The binder covers a patch where a helix and a long loop present hydrophobic side chains ringed by charged ones, on a haloacid dehalogenase-like hydrolase from Alphaproteobacteria. Nothing here rests on binding measurements: every structure and every effect is a prediction.

The target sequence is: MLIGIDFDNTLAGYDHVFVAAAGGRGWLPAGFEGGKRAVRDAVRGLADGELKWMELQGEVYGPRMPQAELIEGADRFLHRCRAGGVPVVVVSHKTEFGHFDPTRTRLHDAARAWMTAKGFFEPGGFAVADAFFEPTRAGKIARIKALGCDVFIDDLEEVLLDPGFPSACRRLHLAGAAAGLGHGPFASYPGWAEIHDAVFPPS

The starting design, an 81-residue minibinder, is: DDDDDDDKKIYRRKFEKFKKKYDKLLAKENKLHVAGKLTPKLTKKYIKKLKKLFKKMIVLAKLAGDVDDFLYDDNDSIVAS

Modelled complex:
């Protein structure tokens, strides 16, 4: 069994990074509360909001990548995969550079450096076999198929609903608070604990 | 909004033309970066030009329909999945 896992908003969490970056630019109202989605809605509501939102993403996924945190429960799942001898790969849709990023941070290098710092590739860490960063969604799906992933875990429904997604691959949707009303060829889960039990059911 | 459908096709076509210009300019900047020829001054010049094209794309996307469909369709943005 080979398990493929998405990167952004599946393994790496950015809520606090978006708040810090947008707040530092003066783009959030007083008393702001929420995560990435709330920041997106607030910033896109500003003058030139679409431009600001694209630039903010370039900052967050680029030079601020070291500030990302592992999403709750992902560590336990990855340890369970290692303990069971279940190989894991990361497959992510990422452009090479963030929009309007003056530092020219290469996004997949930043992501790989973060993973390396968290021990993703270490036999004594998470022992993840490799990570693949594809510039297009079609390229990501082709990679999942070529690797022969038996399970794929992603937070984005549009990836899991893509007509080209390999039918033999079991799709698990990390839905967060939106869990419960999934549609299509996949099950939706509120968190990593539920995904863990779905992949490694208790006896 | 039946009359809007014909106008939306025109704006969609114009959006795609500007997106091609944007992508070409981005590819040119990326070649300079790989070659080690992209200075901080030149980077600022490219960002200014890319922002100018992107602003035109935003206006055309709004006229063509839902901004989400045009700016984030096919994952051409930096929003990773």
């Amino acid at each position: 069994m080979l398990i493929g896992i998405d990167f952004d908003n599946t393994l790496a969490g950015y809520d606090h990074v978006f708040v810090a970056a947008a707040g530092g630019r003066g783009w959030l109202p007083a008393g702001f509360e929420g995560g990435k989605r709330a920041v997106r809605d607030a910033v896109r509501g500003l003058a030139d909001g679409e431009l600001k939102w694209m630039e903010l993403q370039g900052e967050v996924y680029g030079p601020r990548m070291p500030q990302a945190e592992l999403i709750e429960g992902a560590d336990r799942f990855l340890h369970r995969c290692r303990a069971g001898g279940v190989p894991v790969v990361v497959v992510s849709h990422k452009t090479e550079f963030g929009h309007f990023d003056p530092t020219r941070t290469r996004l997949h290098d930043a992501a790989r450096a973060w993973m390396t710092a968290k021990g993703f590739f270490e036999p004594g860490g998470f022992a993840v076999a490799d990570a693949f960063f594809e510039p297009t969604r079609a390229g990501k799906i082709a990679r999942i198929k070529a690797l022969g992933c038996d399970v794929f875990i992603d937070d984005l429904e549009e990836v899991l609903l893509d007509p080209g997604f390999p039918s033999a691959c079991r799709r698990l949707h990390l839905a967060g608070a939106a869990a419960g009303l999934g549609h299509g060829p996949f099950a939706s889960y509120p968190g990593w604990a539920e995904i863990h039990d779905a992949v490694f059911p208790p006896s | 909004d039946d009359d809007d459908d014909d106008d939306k096709k025109i704006y969609r076509r114009k959006f795609e033309k500007f997106k091609k210009k944007y992508d070409k300019l981005l590819a040119k900047e990326n070649k300079l970066h790989v070659a080690g020829k992209l200075t901080p001054k030149l980077t600022k010049k490219y960002i200014k030009k890319l922002k100018k094209l992107f602003k035109k794309m935003i206006v055309l996307a709004k006229l063509a329909g839902d901004v989400d469909d045009f700016l984030y369709d096919d994952n051409d943005s930096i929003v990773a999945s």

Binder helices 1 and 2 flank the target loop bearing F97, H99, F100, P102 and R104. Helices 2 and 3 meet the target helix carrying E50, L51 and M54, and a tail follows. Edits always name binder residues. Each candidate is made from and compared with the working design, the best so far, which is initially the starting design.

What happens with I47V and L50I, both in helix 2? The modelled interaction gets much weaker. Binder I47 rests against target F100 and P102, whereas the shorter valine only grazes F100. Isoleucine at 50 still meets F100, as leucine does. A looser fit around this aromatic ring may contribute, though the two edits cannot be separated.

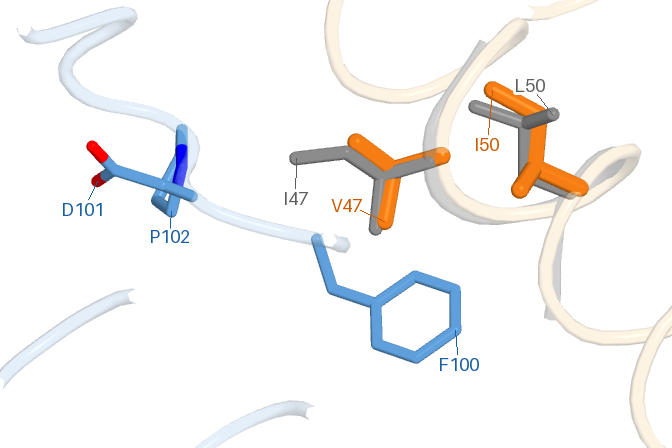
I47V and L50I are shown by target F100, D101 and P102, with old side chains gray, new ones orange and target residues blue. Throughout, dashed lines are the polar contacts of just the one model drawn; a bond that most other predictions lack is treated as absent in the text.

How does the design fare with L38Y, in the loop after helix 1, and L50F? The pair is expected to hurt. The new rings keep the leucines' partners, target R104 and F100 respectively, but binder N30, V67 and I78 lose contact with target F97, E50 and L107. The added bulk may disturb the fit elsewhere.

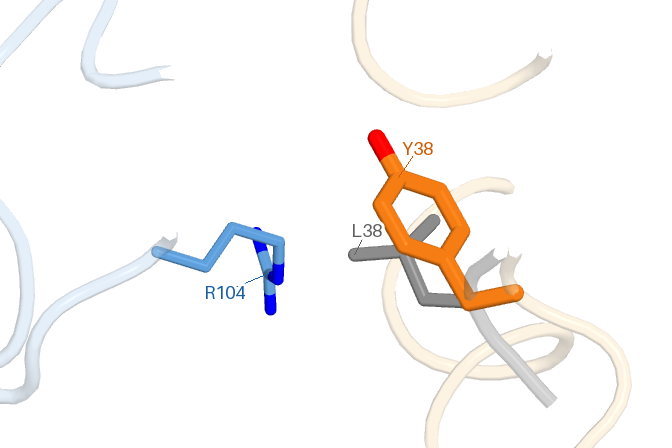
L38Y is shown beside target R104.

What follows from Y22M in helix 1, L50G, and the tail edits I78Y and A80H? This candidate is expected to be a weaker binder. Methionine gives up the tyrosine's hydrogen bond to target H99 and its packing against H99 and F100, while glycine hardly reaches F100. In the tail, Y78 adds a hydrogen bond to the target H99 backbone and H80 finds target L156. Those gains apparently cannot offset uncovering the loop.

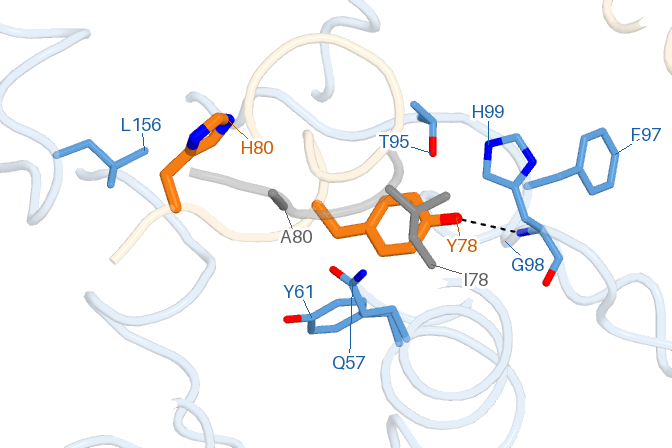
I78Y and A80H appear among target Q57, Y61, H99 and L156.

What about I47V together with K55M, also in helix 2? These edits are predicted to impair binding. Valine holds target F100 but again misses P102. Methionine stays against target L51 but, being uncharged, cannot keep the lysine's salt bridge to target D48. Either loss could matter.

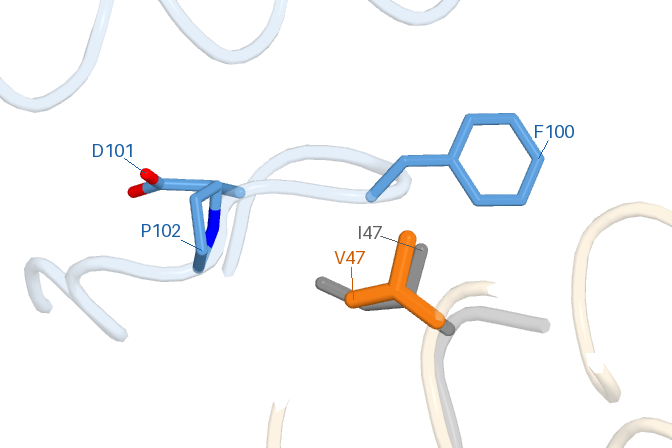
I47V is drawn with target F100, D101 and P102.

How do L38I, L50E, F54L and the helix 3 edit D68L play out? The set is expected to hurt badly. Binder residue 38 lets go of target R104, residue 54 loses target L51, and residue 68 trades a salt bridge to target R44 for contact with target E50. The new glutamate also puts a charge against target F100, probably a poor match. The binder moves, and no single edit can take the blame.

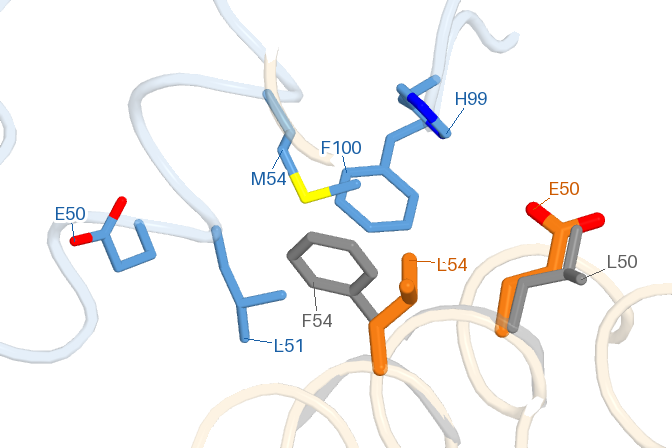
F54L and L50E are shown near target L51, M54 and F100.

What is the effect of N30D in helix 1 with I47T? The modelled interaction weakens. Aspartate turns a hydrogen bond with target R104 into a salt bridge but leaves target F97. The small, polar threonine loses both target F100 and P102, and the repositioned binder drops its salt bridge to target R44. One new charge pair seems insufficient to cover these losses.

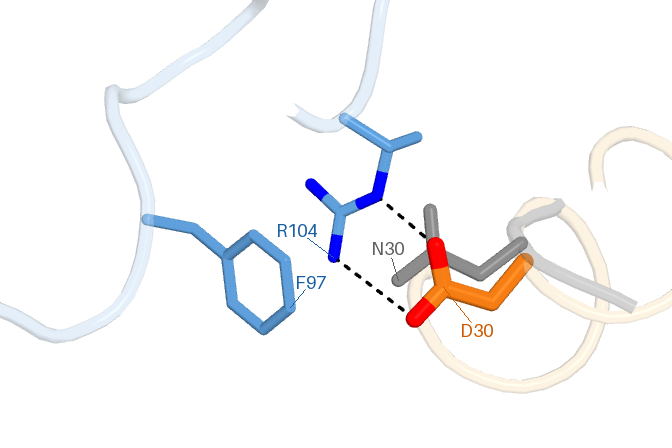
N30D is shown with target F97 and R104, the old binder overlaid on the new pose.

Where do F54I and the helix 3 edit Y72I lead? They are expected to make a weaker binder. Isoleucine at 54 keeps the ring's partners, target L51, M54 and F100. At 72, however, isoleucine makes no lasting contact, where tyrosine hydrogen-bonds to target E50 and lies against target W53 and M54. Binder Y22 also parts from target H99, so the cost may extend beyond the edited sites.

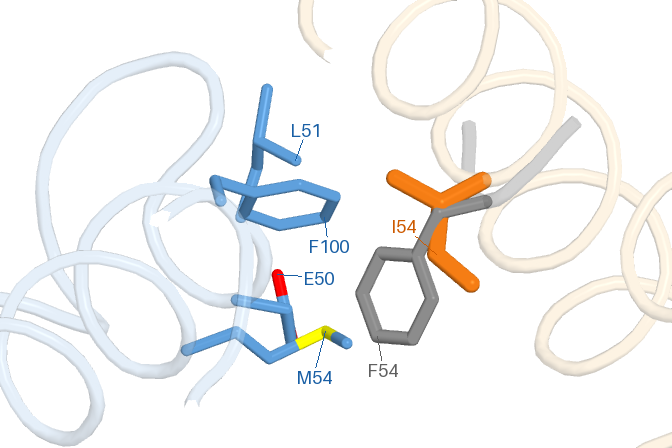
F54I sits among target E50, L51, M54 and F100.

What comes of I58Y in helix 2, V67N in helix 3, and A80Q and S81K in the tail? Together they are predicted to impair binding. Tyrosine keeps target E50 but loses target L51, and asparagine abandons the valine's contact with E50. The previously free tail tip only brushes target K36, R37 and R40, an unpromising setting for lysine. The binder settles differently, with fewer contacts to target F97 and H99.

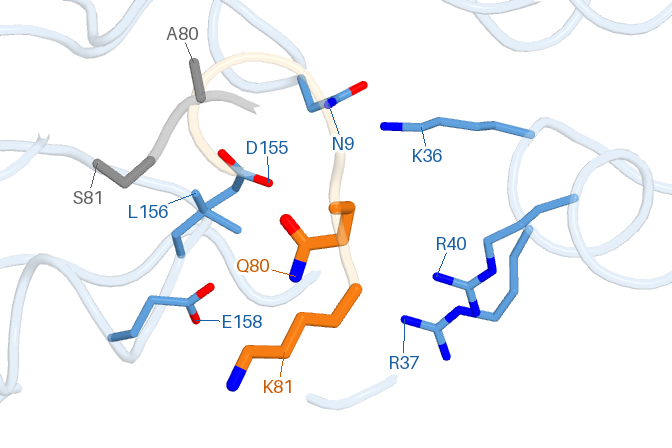
S81K and A80Q are shown near target K36, R37 and R40, with the old binder superimposed on the new pose.

How does K51N in helix 2 perform alongside V79S in the tail? The modelled interaction becomes far weaker. Binder K51 lays its hydrocarbon stem against target L51 and F100 and pairs its charge with target E55. Asparagine keeps only F100, and helix 1 loses contacts to target F97 and R104 as the binder shifts. Residue 79 has no stable partner before or after, so K51N is the likelier cause.

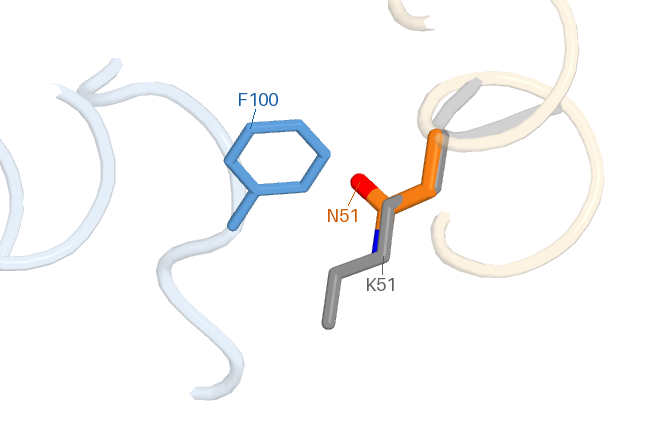
K51N is drawn beside target F100, with the old binder overlaid on the new pose.

What results from I47F, K51L, L71M in helix 3 and D76E in the tail? This combination is predicted to impair binding severely. Leucine preserves the lysine's packing but not its salt bridge to target E55, and phenylalanine keeps target F100 but loses P102. Methionine just skims target M54. The formerly unengaged residue 76 gains salt bridges to target K36 and R40, but the binder moves and loses contacts to target R104, which may outweigh them.

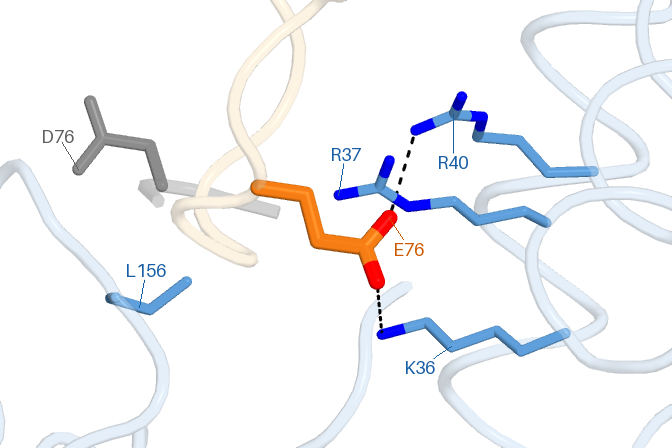
D76E is shown with target K36, R37 and R40, the old binder superimposed on the new pose.

And if the edits are K51F, D68E, D76N and I78Y? The result is expected to be a much weaker binder. Phenylalanine covers target L51 and F100 but offers target E55 no charge. Glutamate retains the salt bridge to target R44, asparagine gains target M54, and tyrosine exchanges target Q57 and G98 for T95. The missing E55 pairing is a recurring suspect, although it is never tested alone.

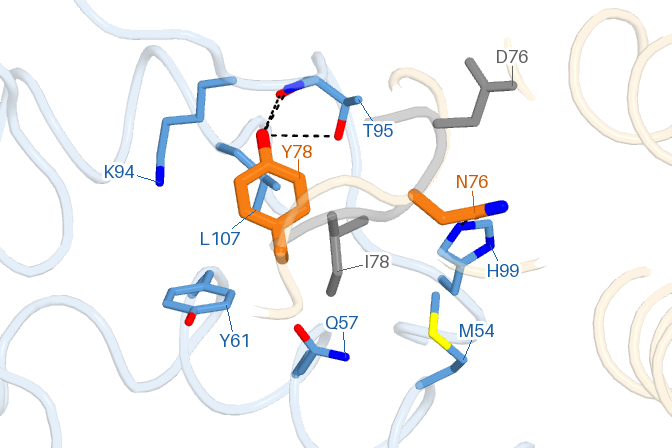
I78Y and D76N appear near target M54, Y61, T95 and L107.

What do H33Q in helix 1, K55R, D74M in helix 3 and S77I in the tail do? They are expected to help, and this candidate becomes the working design. Glutamine keeps the histidine's contact with target F97 and adds a hydrogen bond to target R104. Arginine preserves both the salt bridge to target D48 and the contact with target L51. Residues 74 and 77 previously lack steady partners; now M74 lies against target H99 and hydrogen-bonds to it through the binder backbone, while I77 lightly meets target H93 and K94. As the binder resettles, its Y72 leaves target E50, W53 and M54 for R137. A fuller grip on the loop plausibly explains the gain, but the credit belongs to the group.

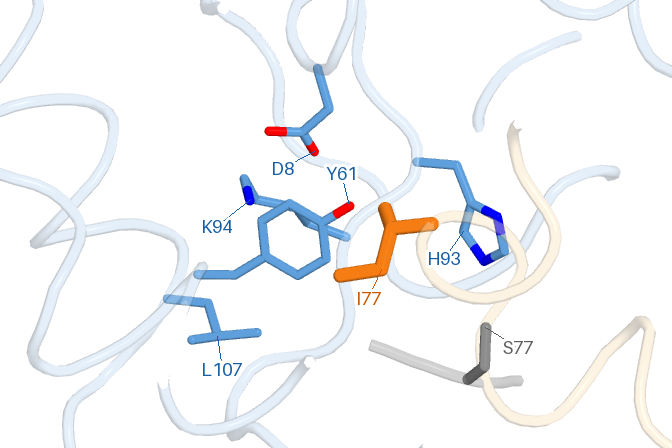
S77I is shown near target Y61, H93 and K94, with the old binder overlaid on the new pose.

How does this working design respond to L38Y, K51R, F54K and S81A? The modelled interaction weakens sharply. Tyrosine still meets target R104, and alanine gives up only faint contacts with target K36 and R37. Arginine keeps the salt bridge to target E55 but loses target L51. Lysine at 54 loses target E50 and places a charge among target L51, M54 and F100, where burial is probably costly. Keeping the E55 pairing is evidently not enough in this combination.

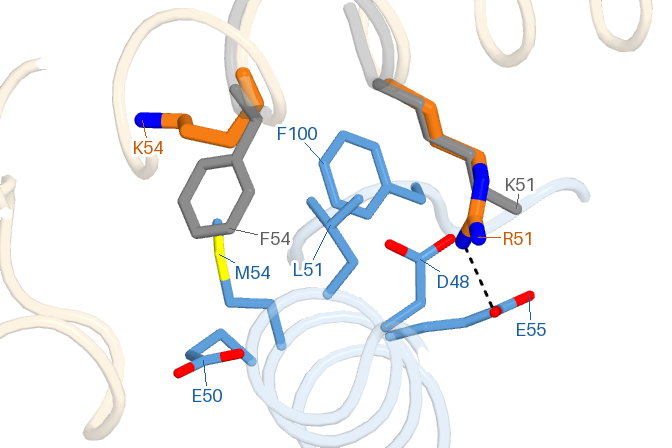
F54K and K51R are drawn among target L51, M54, E55 and F100.

What about T43I and K62E, both in helix 2? Predicted binding is essentially unchanged, and the edits are not kept. Isoleucine touches target P102 and R104 just as threonine does. Residue 62 is only at the fringe of target E50 with either charge, which may explain why the reversal seems to matter little.

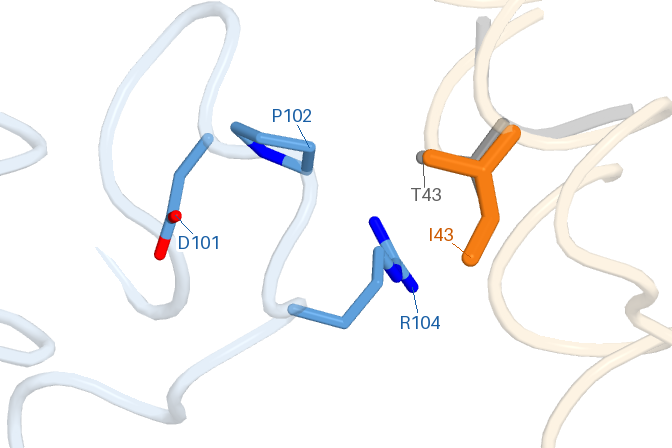
T43I is shown beside target D101, P102 and R104.

What happens when I47F is paired with V79L? The edits are expected to hurt. The ring now reaches target D101 as well as F100 and P102, and the previously free residue 79 grazes target K36 and Q57. Yet binder T43 and L50 lose target P102 and F100, and binder Q33 loses its hydrogen bond to target R104. The larger ring may be crowding out its neighbors.

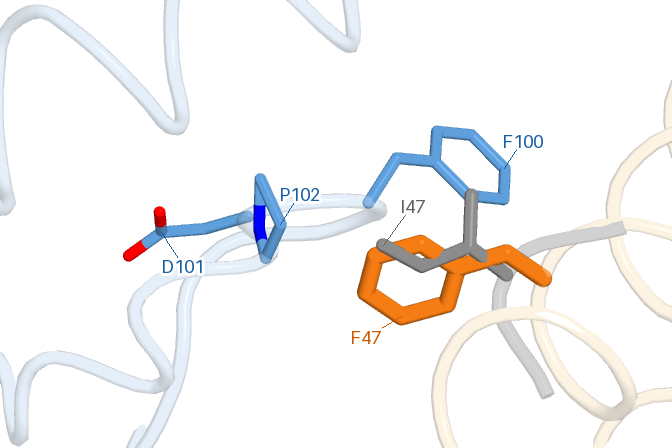
I47F is drawn with target F100, D101 and P102.

How do I58V and D76P fare? The modelled interaction gets stronger, and both edits join the working design. Valine keeps the isoleucine's contact with target E50. Where aspartate touches target H93, proline instead nestles against target Q57 and Y61, with a backbone-to-backbone hydrogen bond to target T95. The binder shifts, bringing its L71 and M74 onto target E50 and M54. Proline may steady the tail in a shape that fits, though its share cannot be separated from the valine's.

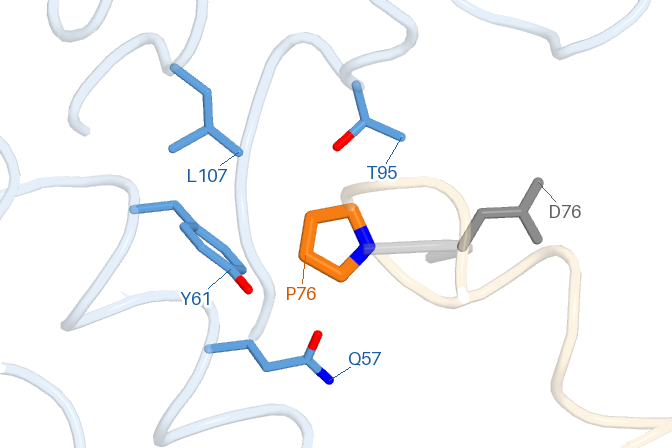
D76P is shown among target Q57, Y61, T95 and L107, with the old binder superimposed on the new pose.

This is the best design overall, carrying H33Q, K55R, I58V, D74M, D76P and S77I. Its interface is modelled with confidence, and it is expected to be a much stronger binder than the starting design.

Its sequence is: DDDDDDDKKIYRRKFEKFKKKYDKLLAKENKLQVAGKLTPKLTKKYIKKLKKLFRKMVVLAKLAGDVDDFLYDMNPIIVAS

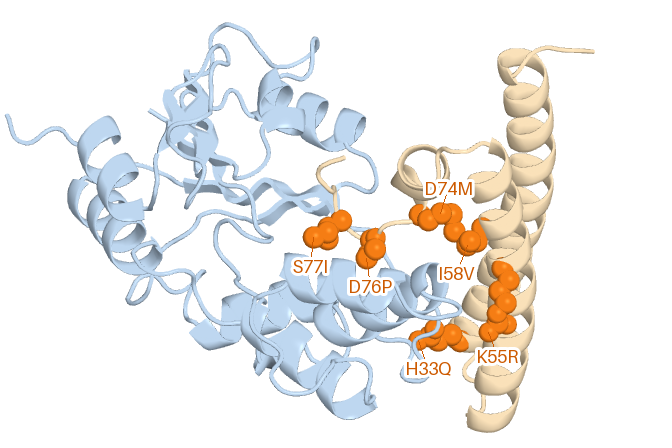
The whole final complex shows the target in pale blue and the binder in pale orange, with orange spheres marking side chains that differ from the start.

For this target, the predictions favor a snug hydrophobic cover over F100 and the neighboring L51, M54 and P102, supplied by binder Y22, I47, L50 and F54. They favor lysine at binder 51, which combines packing with a salt bridge to target E55, a positive residue at 55 for target D48, and an acidic one at 68 for target R44. Binder E29, N30 and Q33 give target R104 charged and hydrogen-bonding partners. Further along, the favored design uses hydrophobic M74, P76, I77 and I78 to reach target M54, Y61, K94 and H93, supported by backbone hydrogen bonds.

Because edits come in groups, these preferences are inferences. They argue against shrinking or enlarging binder residues 47 and 50, replacing K51 or F54, putting charges into the hydrophobic center, or gaining a peripheral salt bridge at the expense of the grip on the target loop.